Notes on a minibinder for the Cof hydrolase

The target was Cof, a HAD superfamily hydrolase from Mycoplasmatota, and the sequence used may be only one domain of it. Enzymes of this superfamily typically rely on a catalytic aspartate. The structures, and every statement here about better or worse binding, came from computer prediction; they are reasonable guesses, and nothing was measured.

Target sequence: MTNKWAIFSDVDGTIYPFPEKQLTQVNINKIEELNQKGVPFILNTGNPPYQKIQRLADQFKSPYIVCSNGALVFDNFAKKTIFIEKMPLSEVKKIWEVSNITNSPLYYFGTDKYYFKDMPKQWHDFLVEFCEYDQFITHGEIVDDIHKIEVYGESEVIERFYAEAMKHDIDLNIINLKTHIEITKKGVSKASGMRWVCENAFNMSVEQAMAIGDSPNDISMLEAAGYSYAMDNADKLTKSKAKYYTSDVRQNGLAEAIDDYLYRSDFELKRAVSQRGKQK

Starting binder, a 93-residue minibinder: DDDDDEDDDKFIKLLKKLIEEVQKVVDKSGNPEDKRFLSDLMYLTMYLQGHAKVDPDKFKRYKKELKKLIKRFEKRYGNNPNIMDVFRDLLNN

Folding the sequences together gives this model.
Amino acid sequence: MTNKWAIFSDVDGTIYPFPEKQLTQVNINKIEELNQKGVPFILNTGNPPYQKIQRLADQFKSPYIVCSNGALVFDNFAKKTIFIEKMPLSEVKKIWEVSNITNSPLYYFGTDKYYFKDMPKQWHDFLVEFCEYDQFITHGEIVDDIHKIEVYGESEVIERFYAEAMKHDIDLNIINLKTHIEITKKGVSKASGMRWVCENAFNMSVEQAMAIGDSPNDISMLEAAGYSYAMDNADKLTKSKAKYYTSDVRQNGLAEAIDDYLYRSDFELKRAVSQRGKQK
Amino acid sequence: DDDDDEDDDKFIKLLKKLIEEVQKVVDKSGNPEDKRFLSDLMYLTMYLQGHAKVDPDKFKRYKKELKKLIKRFEKRYGNNPNIMDVFRDLLNN
Repeated sequence: MTNKWAIFSDVDGTIYPFPEKQLTQVNINKIEELNQKGVPFILNTGNPPYQKIQRLADQFKSPYIVCSNGALVFDNFAKKTIFIEKMPLSEVKKIWEVSNITNSPLYYFGTDKYYFKDMPKQWHDFLVEFCEYDQFITHGEIVDDIHKIEVYGESEVIERFYAEAMKHDIDLNIINLKTHIEITKKGVSKASGMRWVCENAFNMSVEQAMAIGDSPNDISMLEAAGYSYAMDNADKLTKSKAKYYTSDVRQNGLAEAIDDYLYRSDFELKRAVSQRGKQK
Repeated sequence: DDDDDEDDDKFIKLLKKLIEEVQKVVDKSGNPEDKRFLSDLMYLTMYLQGHAKVDPDKFKRYKKELKKLIKRFEKRYGNNPNIMDVFRDLLNN
């Protein structure tokens, strides 16, 4: 029997502290050890596969990135999208209606192009500066190639959009993070993206995988993975949904969790093999 | 309690005032370092706003990170009294 290991990690608040984004040498060394052992380290992020996230995955030699909260899987070695969950156009039209009723801007993602609808210049410039990507459409139209929609703005804009959206019969995931709203196809989650990679790229079960995160959008993968870790800096709800805890992001919690996963999963496999032998 | 909520709201209002003043500098200078500072301010403000009255521990965390950020930029804006006045108010809150 051969152990299969795969690690799915949130980025901000898990790999490095946010907003300073400084990697520790301990975490860098641990991820290099995974590479030497052939254990894939996979980013699982709310972000689309813009250049900044691709370079982070390059640094870690990650073969895949689960992007857009599971709506898209990016093959980082081949530099192409290999899986995408597009929202039905009929449901996207309902989001456009809500946006028009509430005068709310939209930021939304196609396979290769990122779009703005009615985005104020200051927010547009902020979002462009945040990403390293060059295929933006400032005055976008509805297209039948949208896998994620986000709403940014003042707290009143966010809450007004969310309240109006809840009045409509919309069959999408609509998540109010208070910082912004994230919208994806129904059934999409970090767990569904992780499961797709496990099954289709690694030929393994999510029960063999490690998941680690610090925020509510990580809960789905923390519940689904066989080995899941919440950072000490996570909120109480997120901590309650992980199977294990680890140290704060500033205290190398990622490296600690990786060591525990490799030890724990290997120990459990050895016990299972021993028990099968005894039954003979 | 109500007093903590009002303090958080005051802090966010001060931060939005800082963003306003830094935006004026960016509009005039176009300097990349001013643009990066403005972007970082907007990003932290988004998280402070989102966690106000929702997650006190995260609000306190992002508030601490904001204070570190503005301390790093004090020298750069030392000759701008409008920005420095807001820095002092934020650091004392």

The site on the target combined a helix bearing Trp123, Phe126, Glu129 and Phe130 with loops around Pro17 to Glu20, Tyr152 to Glu154, Lys178 to His180, Asn233 to Asp235 and Asp248 to Arg250. It was therefore greasy and aromatic in the middle, with charged residues around it. In the starting model, the binder's helix 2 covered the greasy part with Met42, Tyr43, Leu44, Met46 and Tyr47. Binder Lys16 paired with target Glu154, Lys58 with Asp235, and Glu65 with Arg250.

The first mutant carried p.Asp40Ser on helix 2 and p.Arg61Tyr on helix 3. Under these substitutions, the interface with the target was predicted to become stronger, and the mutant became the best design so far. Neither Asp40 nor Ser40 held a steady contact. Arg61 had sat near target Arg250, a like charge; Tyr61 instead hydrogen-bonded to Arg250 and to the backbone of target Phe18. Relief of that repulsion may have helped, though the two changes were not separated.

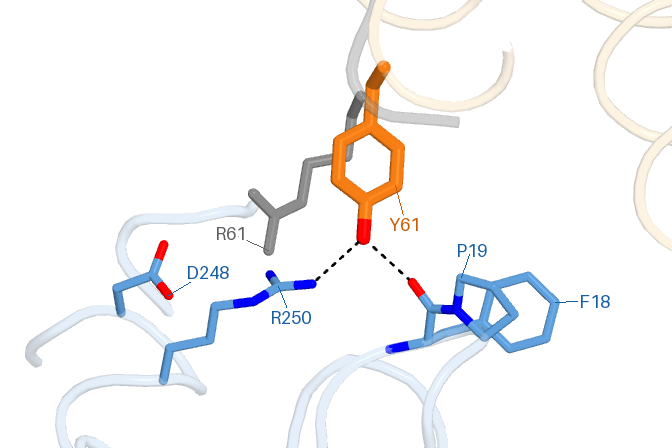
Close-up of p.Arg61Tyr near target Phe18, Pro19, Asp248 and Arg250, with the old side chain gray, the new one orange and the target's residues blue. Each close-up shows one of several predicted models, with close polar atoms joined by dashes; only those that persist from model to model count as bonds in the text.

The next mutant combined p.Ser39Ala on helix 2 with p.Lys68Arg on helix 3. Predicted call: better, so it was carried forward. Ser39 had only grazed target Phe126 and Glu129, while Ala39 rested against Glu129. Lys68 gave up a salt bridge with target Glu20, and Arg68 lay against Arg250 despite the like charge. Tyr61 lost its hydrogen bonds, but binder Ser40 and Tyr43 both gained contact with target Pro19. The broader contact with Pro19 may have outweighed the lost polar ones.

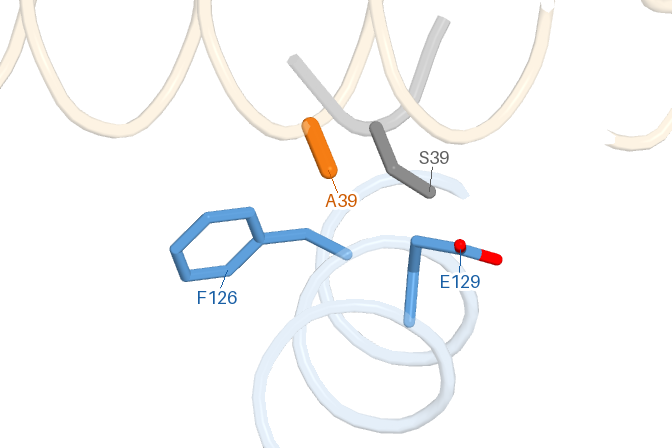
Close-up of p.Ser39Ala beside target Phe126 and Glu129.

Then came p.Lys35Arg with p.Ala39Trp, both on helix 2. Predicted binding affinity following these substitutions turned out far lower, and the best design so far stayed in place. The new contacts looked good by themselves: Arg35 formed a salt bridge with target Glu129, and Trp39 touched Asp125, Phe126 and Phe130. Elsewhere, Lys16 lost its salt bridge with Glu154, Ser40 left Pro19 and Met42 left Trp123. The bulk of tryptophan may have displaced its neighbors.

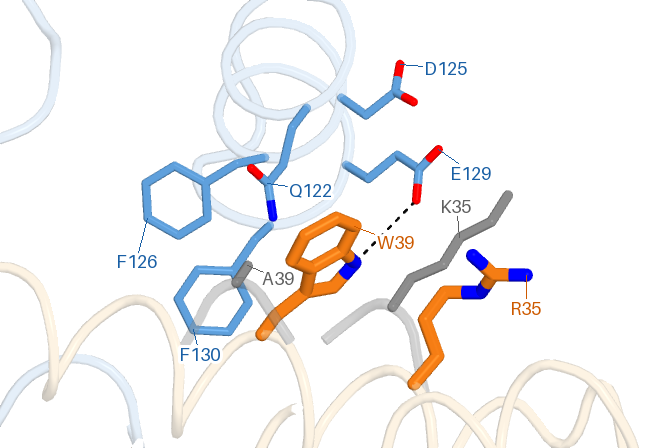
Close-up of p.Ala39Trp and p.Lys35Arg near target Gln122, Asp125, Phe126, Glu129 and Phe130.

On helix 3, p.Tyr61Phe was paired with p.Arg68Gln. It seemed from the predictions that these substitutions, placed in the best design so far, were highly unfavorable to binding, and they were dropped. Tyr61 had been resting on target Asn233; Phe61 lost that contact and only brushed Arg250. Gln68 held nothing steadily where Arg68 had lain against Arg250. Phenylalanine lacks tyrosine's hydroxyl, which may matter beside a polar asparagine.

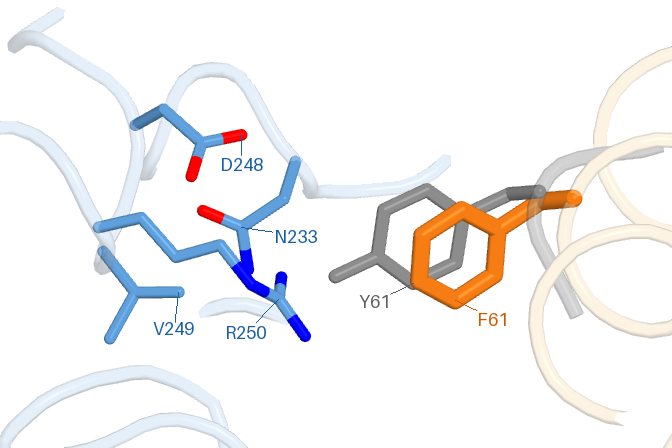
Close-up of p.Tyr61Phe near target Asn233, Asp248, Val249 and Arg250.

A broader mutant held p.Lys16Glu on helix 1, p.Lys35Phe and p.Arg36Gln on helix 2, and p.Tyr61Leu on helix 3. Under these substitutions, the interface was predicted to become far weaker, and the best design so far was kept. Lys16 had paired with target Glu154, so a glutamate there would probably have set acid against acid. The model did not place this mutant reliably on the target, so its new contacts could not be read.

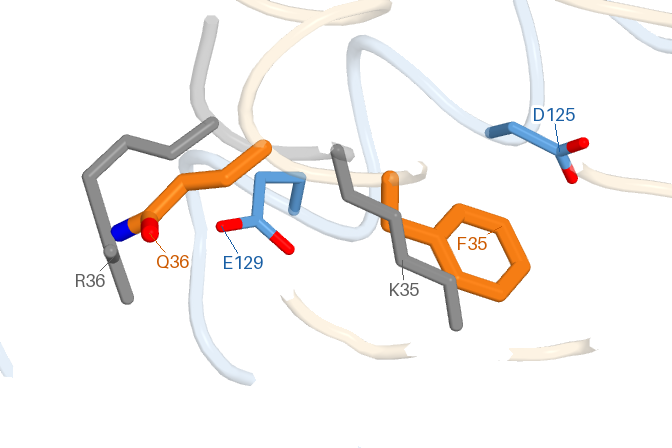
Close-up of p.Lys35Phe and p.Arg36Gln near target Asp125 and Glu129.

Two helix 2 positions changed next, through p.Ala39Met and p.Met46Thr. Predicted call: far worse, with the best design so far unchanged. Met46 had filled a pocket lined by target Trp123, Phe126, Tyr152 and Thr179, and the smaller, more polar threonine probably filled it poorly. Again the predicted placement was too uncertain to give new contacts.

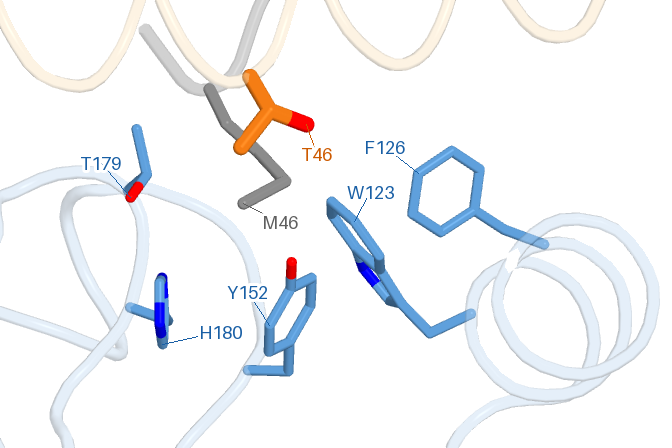
Close-up of p.Met46Thr near target Trp123, Phe126, Tyr152, Thr179 and His180.

In the following mutant, p.Ala39Gly on helix 2 joined p.Arg72Glu on helix 3. Predicted binding affinity turned out lower, plainly though not drastically, and the mutant was set aside. Gly39 left Glu129 and merely skimmed target Phe126 and Phe130. Arg72 had formed a salt bridge with target Glu20; Glu72 kept no steady contact, as expected when an acid replaces the base facing another acid.

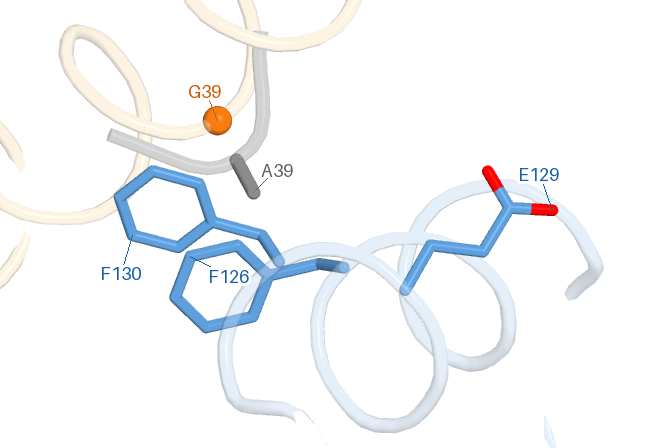
Close-up of p.Ala39Gly near target Phe126, Glu129 and Phe130.

Another pairing put p.Tyr43Phe on helix 2 with p.Arg72Trp on helix 3. It seemed from the predictions that these substitutions were unfavorable to binding, and the best design so far stood. Phe43 still met target Phe18, Phe126 and Phe130 but lost Pro19. Trp72 kept no steady contact, and the salt bridge to Glu20 went with the arginine. The lost charge pair is a likely contributor.

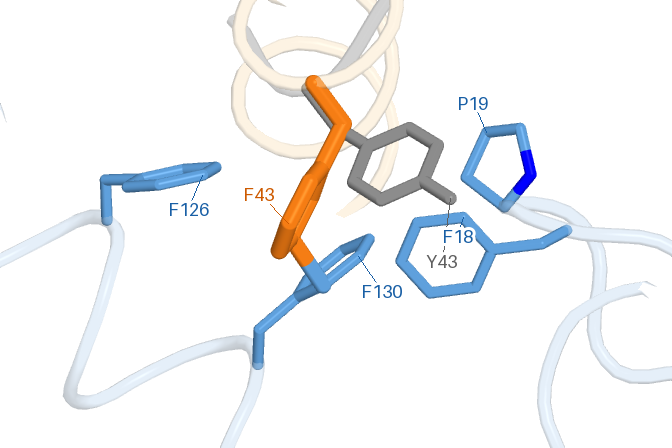
Close-up of p.Tyr43Phe among target Phe18, Pro19, Phe126 and Phe130.

Four changes were then made at once: p.Lys35Arg, p.Met42Thr and p.Gly50Ala on helix 2, and p.Lys58Gln on helix 3. Under these substitutions, the interface was predicted to become stronger, and this mutant became the best design so far. Arg35 formed a salt bridge with target Glu129, which Lys35 had only grazed. Thr42 kept Trp123 and Phe126 but let go of Gln122. Ala50 settled against Lys178. Gln58 kept both its hydrogen bond to the backbone of Asn233 and its contact with Asp235. The added contacts at Glu129 and Lys178 may have helped, but no single change can take the credit.

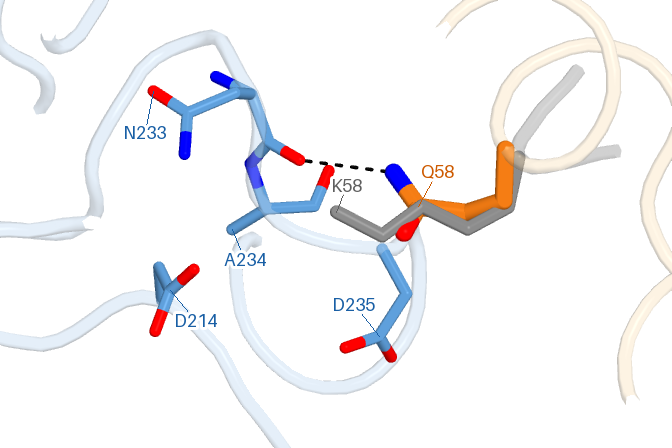
Close-up of p.Lys58Gln near target Asp214, Asn233, Ala234 and Asp235.

The next mutant changed the core of helix 2 with p.Tyr43Phe, p.Leu44Ile and p.Met46Val, and helix 3 with p.Glu65Leu. Predicted call: far worse, so nothing was carried forward. Phe43 lost target Phe130, Ile44 lost Pro19, and Val46 lost Phe126 and Tyr152. Leu65 touched Pro19 but could not keep the salt bridge Glu65 had made with Arg250. A new hydrogen bond from binder Gln49 to Glu154 did not make up for this. Smaller side chains and a missing charge pair probably both cost something.

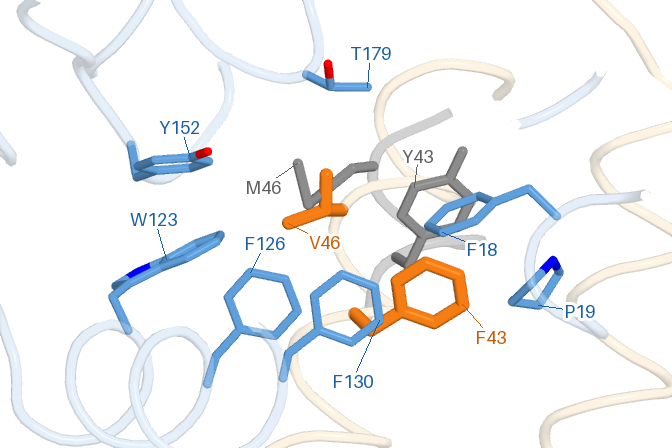
Close-up of p.Tyr43Phe and p.Met46Val near target Phe18, Pro19, Trp123, Phe126, Phe130, Tyr152 and Thr179.

Also on helix 2, p.Ser40Ile was tried with p.Leu44Gln. Predicted binding affinity turned out far lower, and the best design so far remained. Both new side chains still touched target Pro19, and Tyr61 gained a hydrogen bond to Asp248. However, Tyr43 lost Pro19 and Lys16 lost its salt bridge with Glu154. Polar glutamine may suit the proline less well than leucine, but the contacts explain the size of the drop only in part.

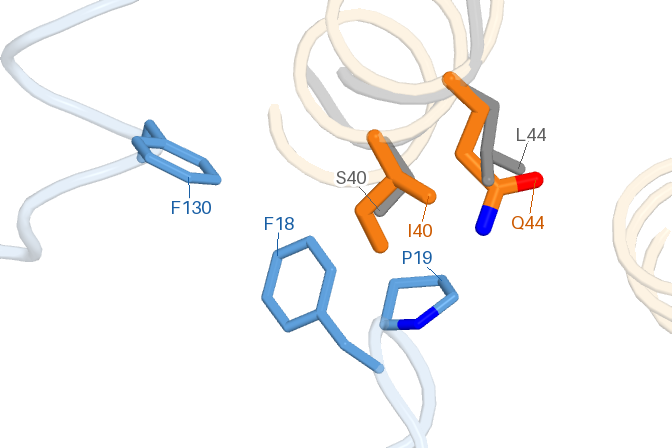
Close-up of p.Leu44Gln and p.Ser40Ile near target Phe18, Pro19 and Phe130.

The next set was p.Arg36Tyr and p.Leu44Gln on helix 2, with p.Gln58Tyr and p.Glu65Lys on helix 3. It seemed from the predictions that these substitutions were highly unfavorable to binding, and they were discarded. Tyr36 gained contact with target Pro19 and hydrogen bonds to the backbone of Pro19 and Glu20. Against that, Gln44 barely met Pro19, Tyr58 lost its hydrogen bond to Asn233, and Lys65 faced Arg250 with a like charge in place of a salt bridge. That charge reversal is a plausible part of the loss.

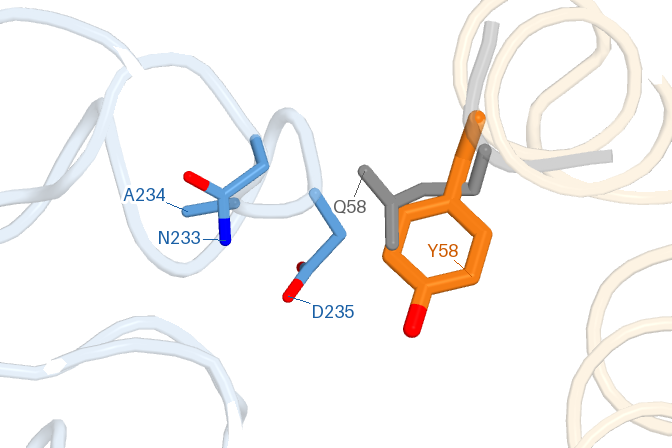
Close-up of p.Gln58Tyr near target Asn233, Ala234 and Asp235.

A smaller set paired p.Tyr47Asp on helix 2 with p.Gln58Asn on helix 3. Under these substitutions, the interface was predicted to become far weaker, and the best design so far held. Asn58 kept the contacts of Gln58, with the backbone of Asn233 and with Asp235. Asp47 nearly lost target Thr179, and Tyr43 came away from Pro19. Exchanging a large aromatic for a small acid probably cost contact surface.

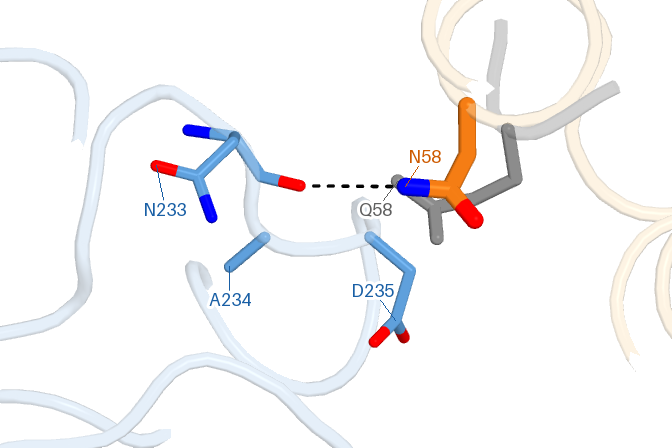
Close-up of p.Gln58Asn near target Asn233, Ala234 and Asp235.

Position 43 was revisited with p.Tyr43Phe, alongside p.Arg72Phe on helix 3. Predicted call: far worse, and the mutant was not kept. Phe43 held all four of the tyrosine's partners, target Phe18, Pro19, Phe126 and Phe130. Phe72 lost Arg72's contact with Glu20, and Lys16 lost its salt bridge with Glu154. An uncharged ring is probably a poor partner for Glu20.

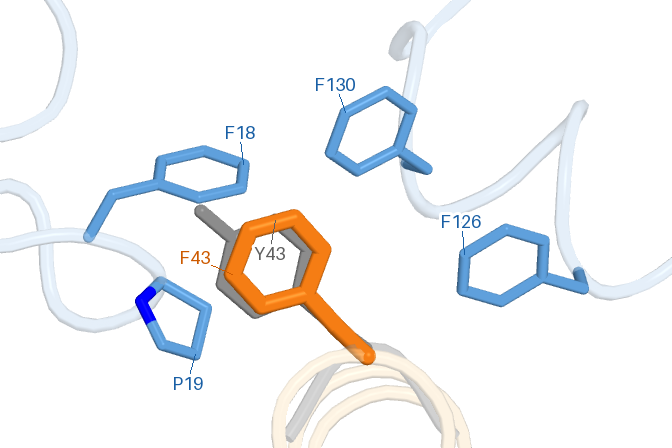
Close-up of p.Tyr43Phe among target Phe18, Pro19, Phe126 and Phe130, in the mutant that also carried p.Arg72Phe.

Another mutant took p.Ala39Asp and p.Tyr47Arg on helix 2, p.Gln58Val on helix 3 and p.Met84Lys on helix 4. Predicted binding affinity turned out far lower, and the best design so far stayed. Ala39 had rested on target Glu129, where an aspartate would probably be repelled, and valine cannot make the side-chain hydrogen bond Gln58 had made to Asn233. Met84 had held no steady contact. The mutant's own placement was unreliable, so its contacts could not confirm any of this.

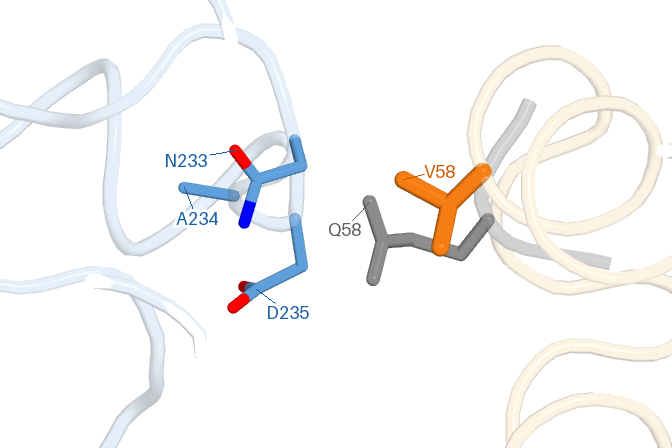
Close-up of p.Gln58Val near target Asn233, Ala234 and Asp235.

On helix 2, p.Ser40Phe was combined with p.Met46Ser. It seemed from the predictions that these substitutions were highly unfavorable to binding, and the best design so far was retained. Phe40 touched target Pro19 and Phe130, and Tyr61 gained a hydrogen bond to Asp248. Ser46 only skimmed Trp123, Gly153 and Thr179, and Tyr43 lost Pro19. A small polar serine probably left the greasy pocket of Met46 underfilled.

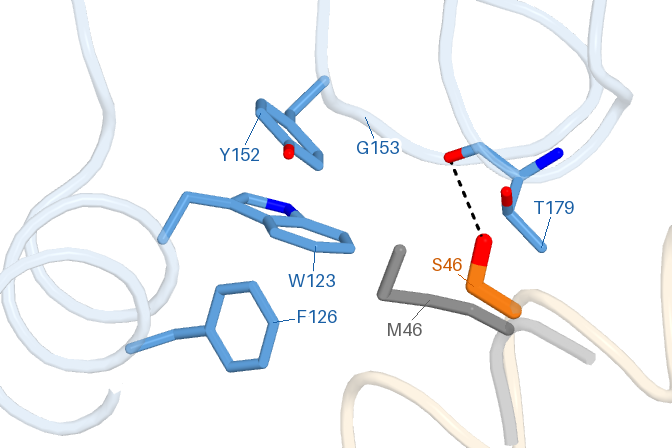
Close-up of p.Met46Ser near target Trp123, Phe126, Tyr152, Gly153 and Thr179.

The overall best was thus the mutant that added p.Lys35Arg, p.Met42Thr, p.Gly50Ala and p.Lys58Gln to the four earlier substitutions, p.Asp40Ser, p.Arg61Tyr, p.Ser39Ala and p.Lys68Arg. It was predicted to bind far better than the starting design.

Final binder: DDDDDEDDDKFIKLLKKLIEEVQKVVDKSGNPEDRRFLASLTYLTMYLQAHAKVDPDQFKYYKKELKRLIKRFEKRYGNNPNIMDVFRDLLNN

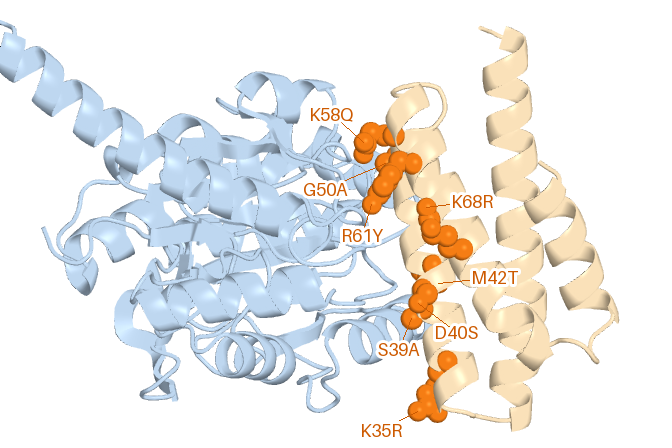
The whole final complex, with the target pale blue, the binder pale orange and the side chains that differ from the start shown as orange spheres.

Substitutions always came in company, so these lessons are what the predictions favored, not isolated effects. The target wanted a greasy, well-filled helix 2 against Pro19, Trp123, Phe126, Tyr152 and Thr179. Methionine at binder position 46 was favored over threonine, valine and serine, leucine at 44 over isoleucine and glutamine, and tyrosine at 47 over aspartate and arginine. Tyrosine at 43 was favored too, but phenylalanine kept most of its contacts, so the case against it is weaker. Position 39 seemed to want a small alanine: tryptophan, methionine, glycine and aspartate all appeared in losing mutants.

Around that core, the target wanted matched charges: a base at binder position 16 for Glu154, an acid at 65 for Arg250, and arginine at 72 for Glu20. Arginine at 35 paired with Glu129 in both a losing and a winning mutant, so it looked useful but not sufficient. Tyrosine at 61 was favored over arginine, phenylalanine and leucine. At 58, glutamine kept the contacts with Asn233 and Asp235; asparagine did too, so its failure may belong to its partner. The things to avoid were shrinking or adding charge to the helix 2 core, reversing the charge pairs, and trusting one attractive new contact when older ones nearby were lost.